Nanobody substitutions against an archaeal DUF309 domain-containing protein

Target, a DUF309 domain-containing protein from Archaea: MTTPLPLNDVEMALLMVGISEFNNGRYWQAHEEWEDLWKRLKVDFPEPQYKALQGLIQCAALLYQYQKENPRGVSNMWSKLCEKMGRPGNLKFTYLWGIDVGHLLAKIESYFIAANNADWNLNCNLVQIHLSEELKVDGI

Starting nanobody, numbered sequentially along the chain: QVQLVESGGGLVRTGGSLRLSCAASGSVTSKSVFKWYRQAPGLQREWIATIINKEAILYASSVEGRFTGSRENEETVYLYLNNLEPEDTAVYYCEVILFPTVRAYWGQGTQVTVSS

The predicted pose of the binder on its target:
Amino acid sequence: MTTPLPLNDVEMALLMVGISEFNNGRYWQAHEEWEDLWKRLKVDFPEPQYKALQGLIQCAALLYQYQKENPRGVSNMWSKLCEKMGRPGNLKFTYLWGIDVGHLLAKIESYFIAANNADWNLNCNLVQIHLSEELKVDGI
Amino acid sequence: QVQLVESGGGLVRTGGSLRLSCAASGSVTSKSVFKWYRQAPGLQREWIATIINKEAILYASSVEGRFTGSRENEETVYLYLNNLEPEDTAVYYCEVILFPTVRAYWGQGTQVTVSS
């Protein structure tokens, strides 16, 4: 498993702004913030890494569709994000720029399962993203 | 915990200028990100600028060219408001997003009133 390239200050700030929107339940805005980051990374980052960012964008889109009670939207986003990030238990990146992807996708999967059972009672704001400094370029 | 204090608001005539300040206390570092918002009466809060570092600042199209942000140091940012119009009348808020927790803190706001 390879360590993602580090983000520079601007790229990290864009990641953080999107995380803040996500953590406040503003999933459409998080999606938009991370698309701006994606446009920058697509220029010179390895394809698996900017594709993994697309998977993060699709996590936000999934929760947006869950709030709309749209089971096809939820299922479509789950399929797309797994193509980008892998599935729980077999991830392309365990950690991405300080994000614990395994923990995030395990949480998101609960919403996919709930939507398939027509259960719309989960609180999306319980899905929170935090960054860890211990997950720097050293791969620890 | 982080506390933010905005200052520098006031009453100014159309065409005037103001400098707003946002001072943070607590666990703020060079990796923390500052943002400015404003909220006019009866309207939703509007994003104005994101201040990343001394060289990288993003602006909303509504204020680009008239407002300039700056980051003086790790704890302090400014927003320079130029060519003010009555439509710029609002409470201006500062937000800081901490690294690595990505927790956000807001100030109480500072009132800007632009008279004709």

All structures and binding changes described here are computational predictions, not experimental observations.

1. Problem: How do L58T in CDR2 and I97F in CDR3 affect the starting design, the first baseline? Solution: They are expected to hurt greatly. Binder Leu58 grazes target Leu14 and binder Ile97 rests against target Val17 and Ser20, but the mutant cannot be placed reliably. An aromatic ring may be too bulky against this helix, though either substitution could be responsible.

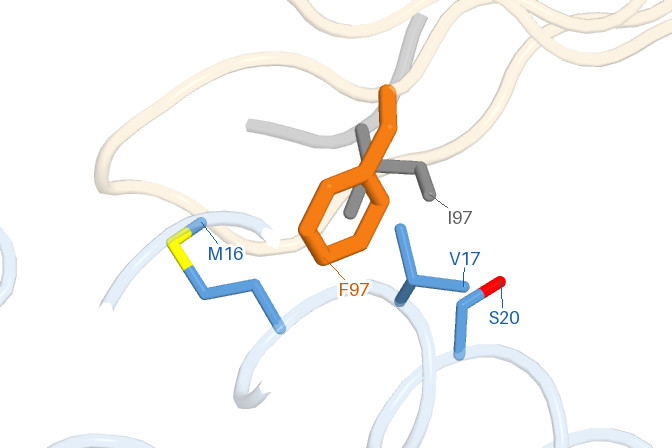
I97F with target Met16, Val17 and Ser20, showing the old side chain in gray, the new in orange and target residues in blue. Each close-up shows one of several predicted models, with close polar atoms joined by dashes; only those that persist from model to model count as bonds in the text.

2. Problem: What follows from F99L and V102F in CDR3? Solution: This pair is expected to hurt badly. Binder Phe99 and Val102 both touch target Met16 and Leu131, while the mutant has no dependable binding mode. Moving the ring from position 99 to 102 may underfill one spot and crowd the other.

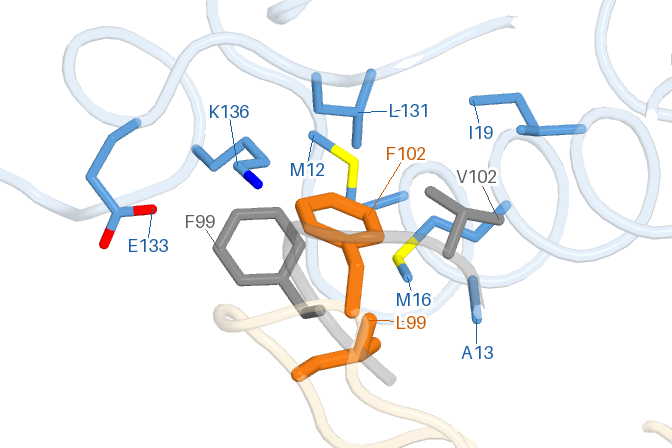
F99L and V102F with target Met16, Ile19, Leu131 and Glu133.

3. Problem: What do T50F and L58Y in CDR2 do alongside I97L? Solution: They are expected to hurt severely. Binder Thr50 has no lasting target contact and Leu58 only a marginal one. The mutant's placement is uncertain, so the two added rings cannot be separated from the altered branching beside target Val17 and Ser20.

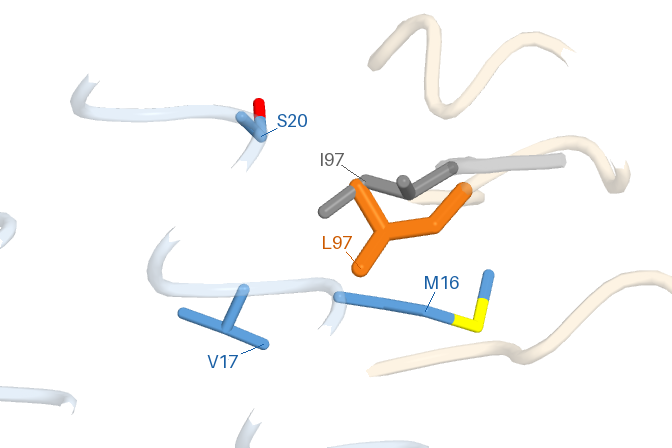
I97L with target Met16, Val17 and Ser20.

4. Problem: How does a mutant with I52E in CDR2 and F99D fare? Solution: The substitutions are expected to hurt greatly, leaving no credible complex. Binder Ile52 covers target Val10 and Ala13, and binder Phe99 meets target Met16, Leu131 and Glu133. Carboxylates are probably costly to bury on these largely nonpolar patches, and target Glu133 may repel binder Asp99.

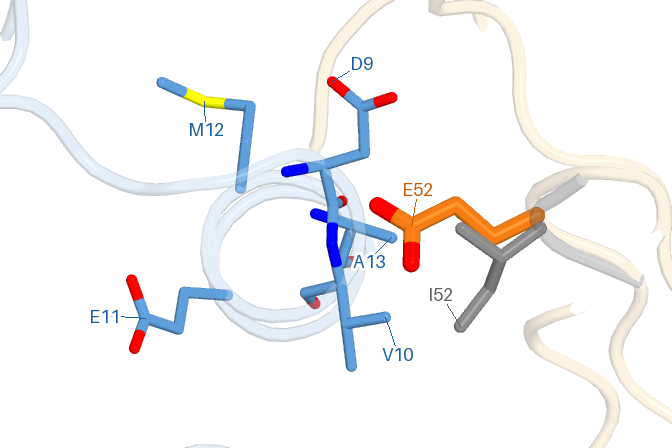
I52E, laid onto the earlier design's pose, with target Asp9, Val10, Glu11 and Ala13.

5. Problem: What is the effect of F99W with V102A? Solution: The pair is expected to help, and becomes the baseline. Binder Trp99 keeps the phenylalanine's partners, adds target Met12 and hydrogen-bonds to target Glu133. Binder Ala102 gives up target Met16 and Leu131, stays against Ile19 and Ser20, and gains a backbone hydrogen bond to that serine. Elsewhere, binder Val33 reaches target Val17, binder Pro100 leaves target Leu131, and binder Glu95 nears the like-charged target Glu21. A larger ring with a smaller neighbor may fit better, but neither substitution is isolated.

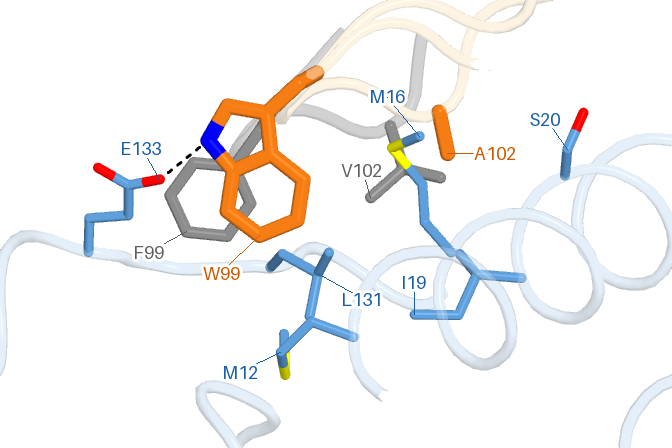
F99W and V102A with target Met12, Met16, Ile19, Ser20, Leu131 and Glu133.

6. Problem: How do R103Q and A104S in CDR3 compare with this baseline? Solution: Both are carried forward, since together they are expected to help. Neither arginine nor glutamine at binder position 103 steadily touches the target. Binder Ser104 brushes target Asn24 as well as Ser20, while binder Lys35 loses a salt bridge to target Glu21. These contacts do not readily explain the gain.

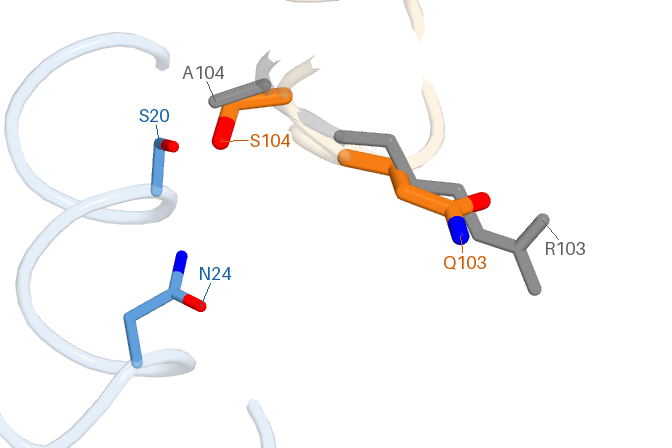
R103Q and A104S with target Ser20 and Asn24.

7. Problem: What happens with E55D and I57V in CDR2, plus S104N? Solution: The trio is expected to help and joins the baseline. Binder positions 55 and 57 make no steady contact before or after. Binder Asn104 turns a glancing touch into a hydrogen bond with target Asn24, although binder Ile97 loses target Val17. The amide's longer reach is a plausible but unproven source of the gain.

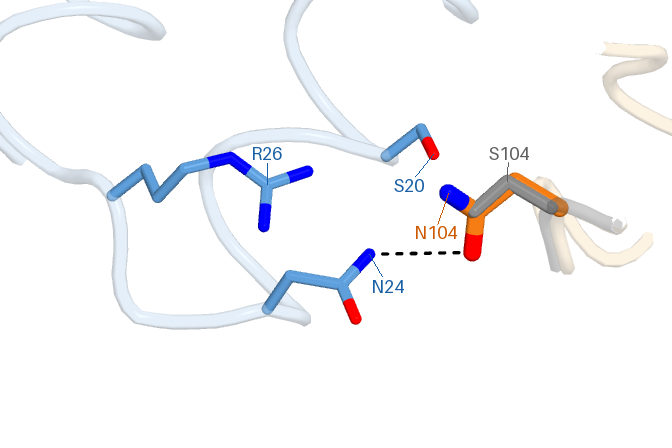
S104N with target Ser20, Asn24 and Arg26.

8. Problem: What do I97T and P100E do to CDR3? Solution: They are expected to hurt badly. In the baseline, binder Ile97 lies against target Met16 and Ser20, and binder Pro100 against target Glu133. No reliable arrangement emerges for the mutant. Threonine offers less nonpolar surface, while glutamate may loosen the loop and repel target Glu133.

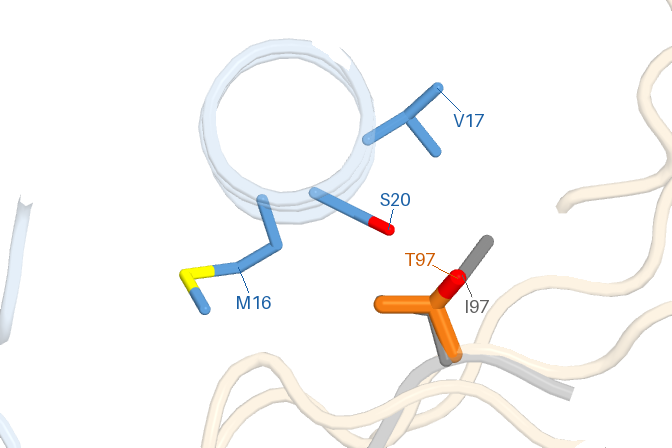
I97T with target Met16, Val17 and Ser20.

9. Problem: What comes of exchanging isomers through L58I and I97L? Solution: The exchange is expected to hurt greatly. Binder Leu58 now leans on target Arg40, whereas Ile58 only skims target Val10, Leu14 and Arg40. Binder Leu97 keeps its partners and adds target Val17, yet binder Lys35 loses its salt bridge to target Glu33, and binder Pro100 leaves target Glu133. Side-chain shape apparently matters beyond hydrophobicity.

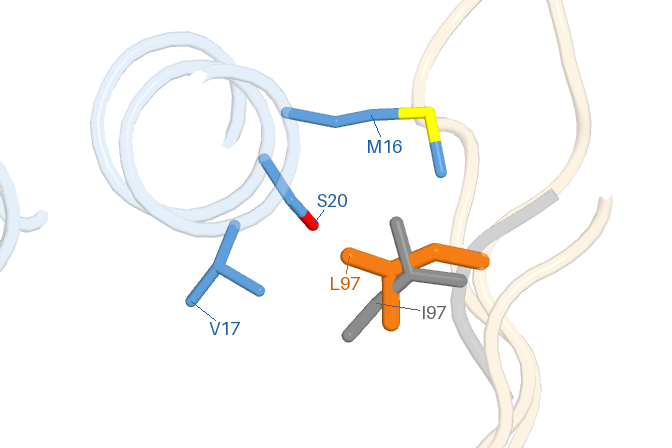
I97L with target Met16, Val17 and Ser20.

10. Problem: How do A56R and L58R in CDR2 fare with I97S? Solution: This combination is expected to hurt severely, and its bound structure is unresolved. Binder Ala56 lightly touches target Val10, where arginine may not fit. Binder Arg58 could repel target Arg40, and Ser97 would offer little to target Met16.

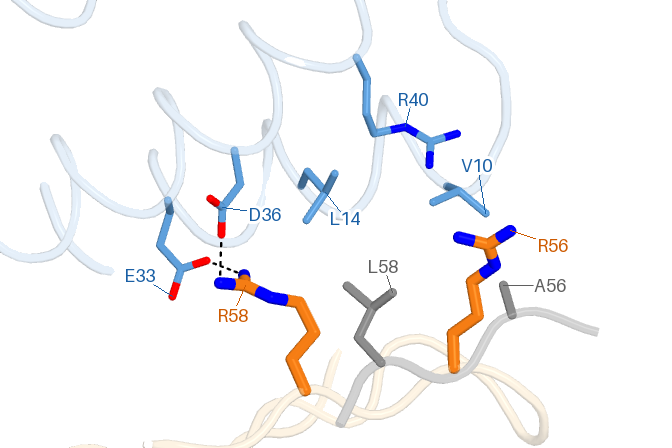
A56R and L58R with target Val10, Leu14, Glu33, Asp36 and Arg40.

11. Problem: What results from D55G and W99R? Solution: They are expected to hurt a great deal. Binder position 55 remains out of contact. Binder Arg99 retains target Met12 and Met16 but loses Leu131. Binder Ile52 also leaves target Leu14, and binder Ile97 trades target Met16 for Val17. A flexible, charged chain probably covers this hydrophobic patch less well than a ring.

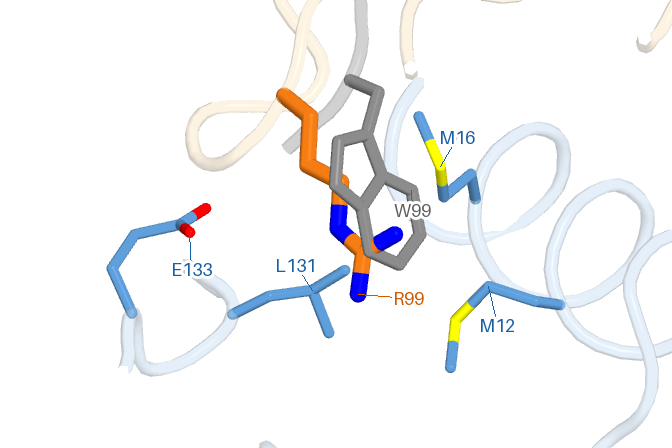
W99R with target Met12, Met16, Leu131 and Glu133.

12. Problem: What does S30A in CDR1 do with A102V and N104A? Solution: Together they are expected to hurt. Binder position 30 stays off the interface. Binder Val102 regains target Met16 and Leu131, but the hydrogen bonds to target Ser20 and Asn24 disappear, as does the salt bridge to target Glu33. These losses seem to outweigh gains that include a hydrogen bond from binder Asn53 to target Asp9.

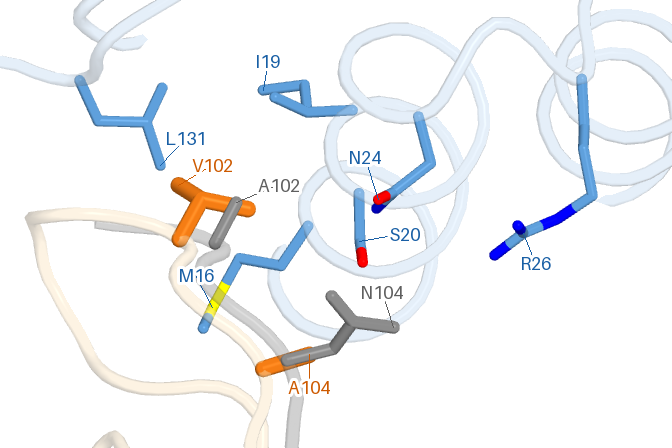
A102V and N104A with target Met16, Ile19, Ser20, Asn24 and Leu131.

13. Problem: How do L98G and N104Y in CDR3 affect binding? Solution: They are expected to hurt badly, with no trustworthy placement for the mutant. Binder Leu98 only grazes target Met16, but glycine may make the loop too flexible. Tyrosine replaces the binder amide that bonds to target Asn24 and may be too large there.

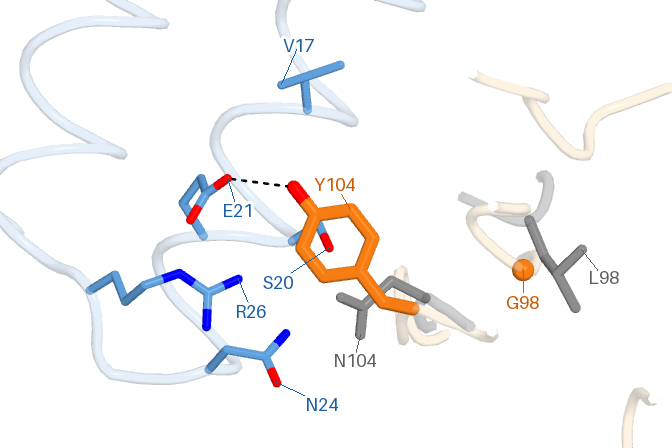
L98G and N104Y with target Ser20, Glu21, Asn24 and Arg26.

14. Problem: What about K35R in CDR1 with L98S? Solution: The pair is expected to hurt. Binder Arg35 keeps target Val17 and Glu33 and adds a salt bridge to target Glu21, while binder Ser98 still brushes target Met16. Binder Ile52 trades target Leu14 for Asp9. The contacts leave the decline unexplained, and an extra salt bridge evidently guarantees nothing.

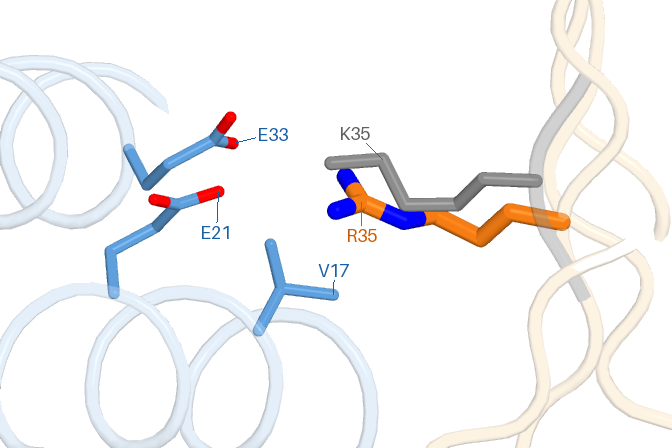
K35R with target Val17, Glu21 and Glu33.

15. Problem: How does V33F in CDR1 combine with W99F? Solution: The pair is expected to make little difference, so the baseline stands. Binder Phe33 adds target Val17 to Ala13 and Met16, while binder Phe99 exchanges target Met12 for Glu133. Gains elsewhere, such as binder Leu58 reaching target Val10, may offset losses such as the salt bridge to target Glu33.

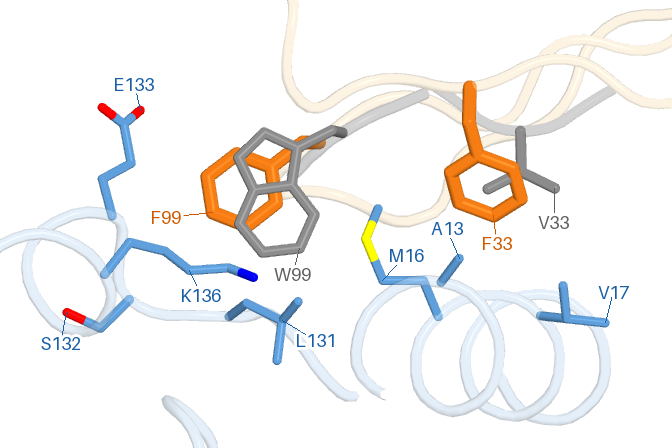
V33F and W99F with target Ala13, Met16, Val17, Leu131 and Glu133.

The best design is mutant 7, carrying E55D, I57V, F99W, V102A, R103Q and A104N. It is predicted to bind far better than the starting nanobody, with a confidently modelled interface.

Final sequence: QVQLVESGGGLVRTGGSLRLSCAASGSVTSKSVFKWYRQAPGLQREWIATIINKDAVLYASSVEGRFTGSRENEETVYLYLNNLEPEDTAVYYCEVILWPTAQNYWGQGTQVTVSS

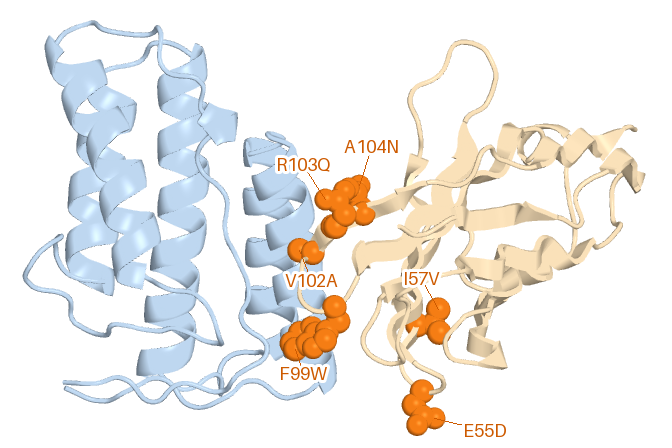
The final complex, with the target pale blue, the binder pale orange and side chains that differ from the start as orange spheres.

The predictions favor nonpolar cover for the target helix running from Val10 through Ser20, supplied by binder Val33, Ile52 and Ile97. They favor an aromatic ring at binder position 99, with tryptophan spanning target Met12, Met16 and Leu131, followed by Pro100 against target Glu133. Around this core, they favor a small binder Ala102 whose backbone bonds to target Ser20, an Asn104 amide for target Asn24, Lys35 for target Glu33 and Leu58 against target Arg40.

They disfavor charge at binder positions 52, 99 and 100, and bulky rings at 102 and 104. Every mutant replacing binder Ile97 or Leu58 is predicted to be far worse, even with isomers. Because substitutions always come in combination, these single-position preferences remain inferences.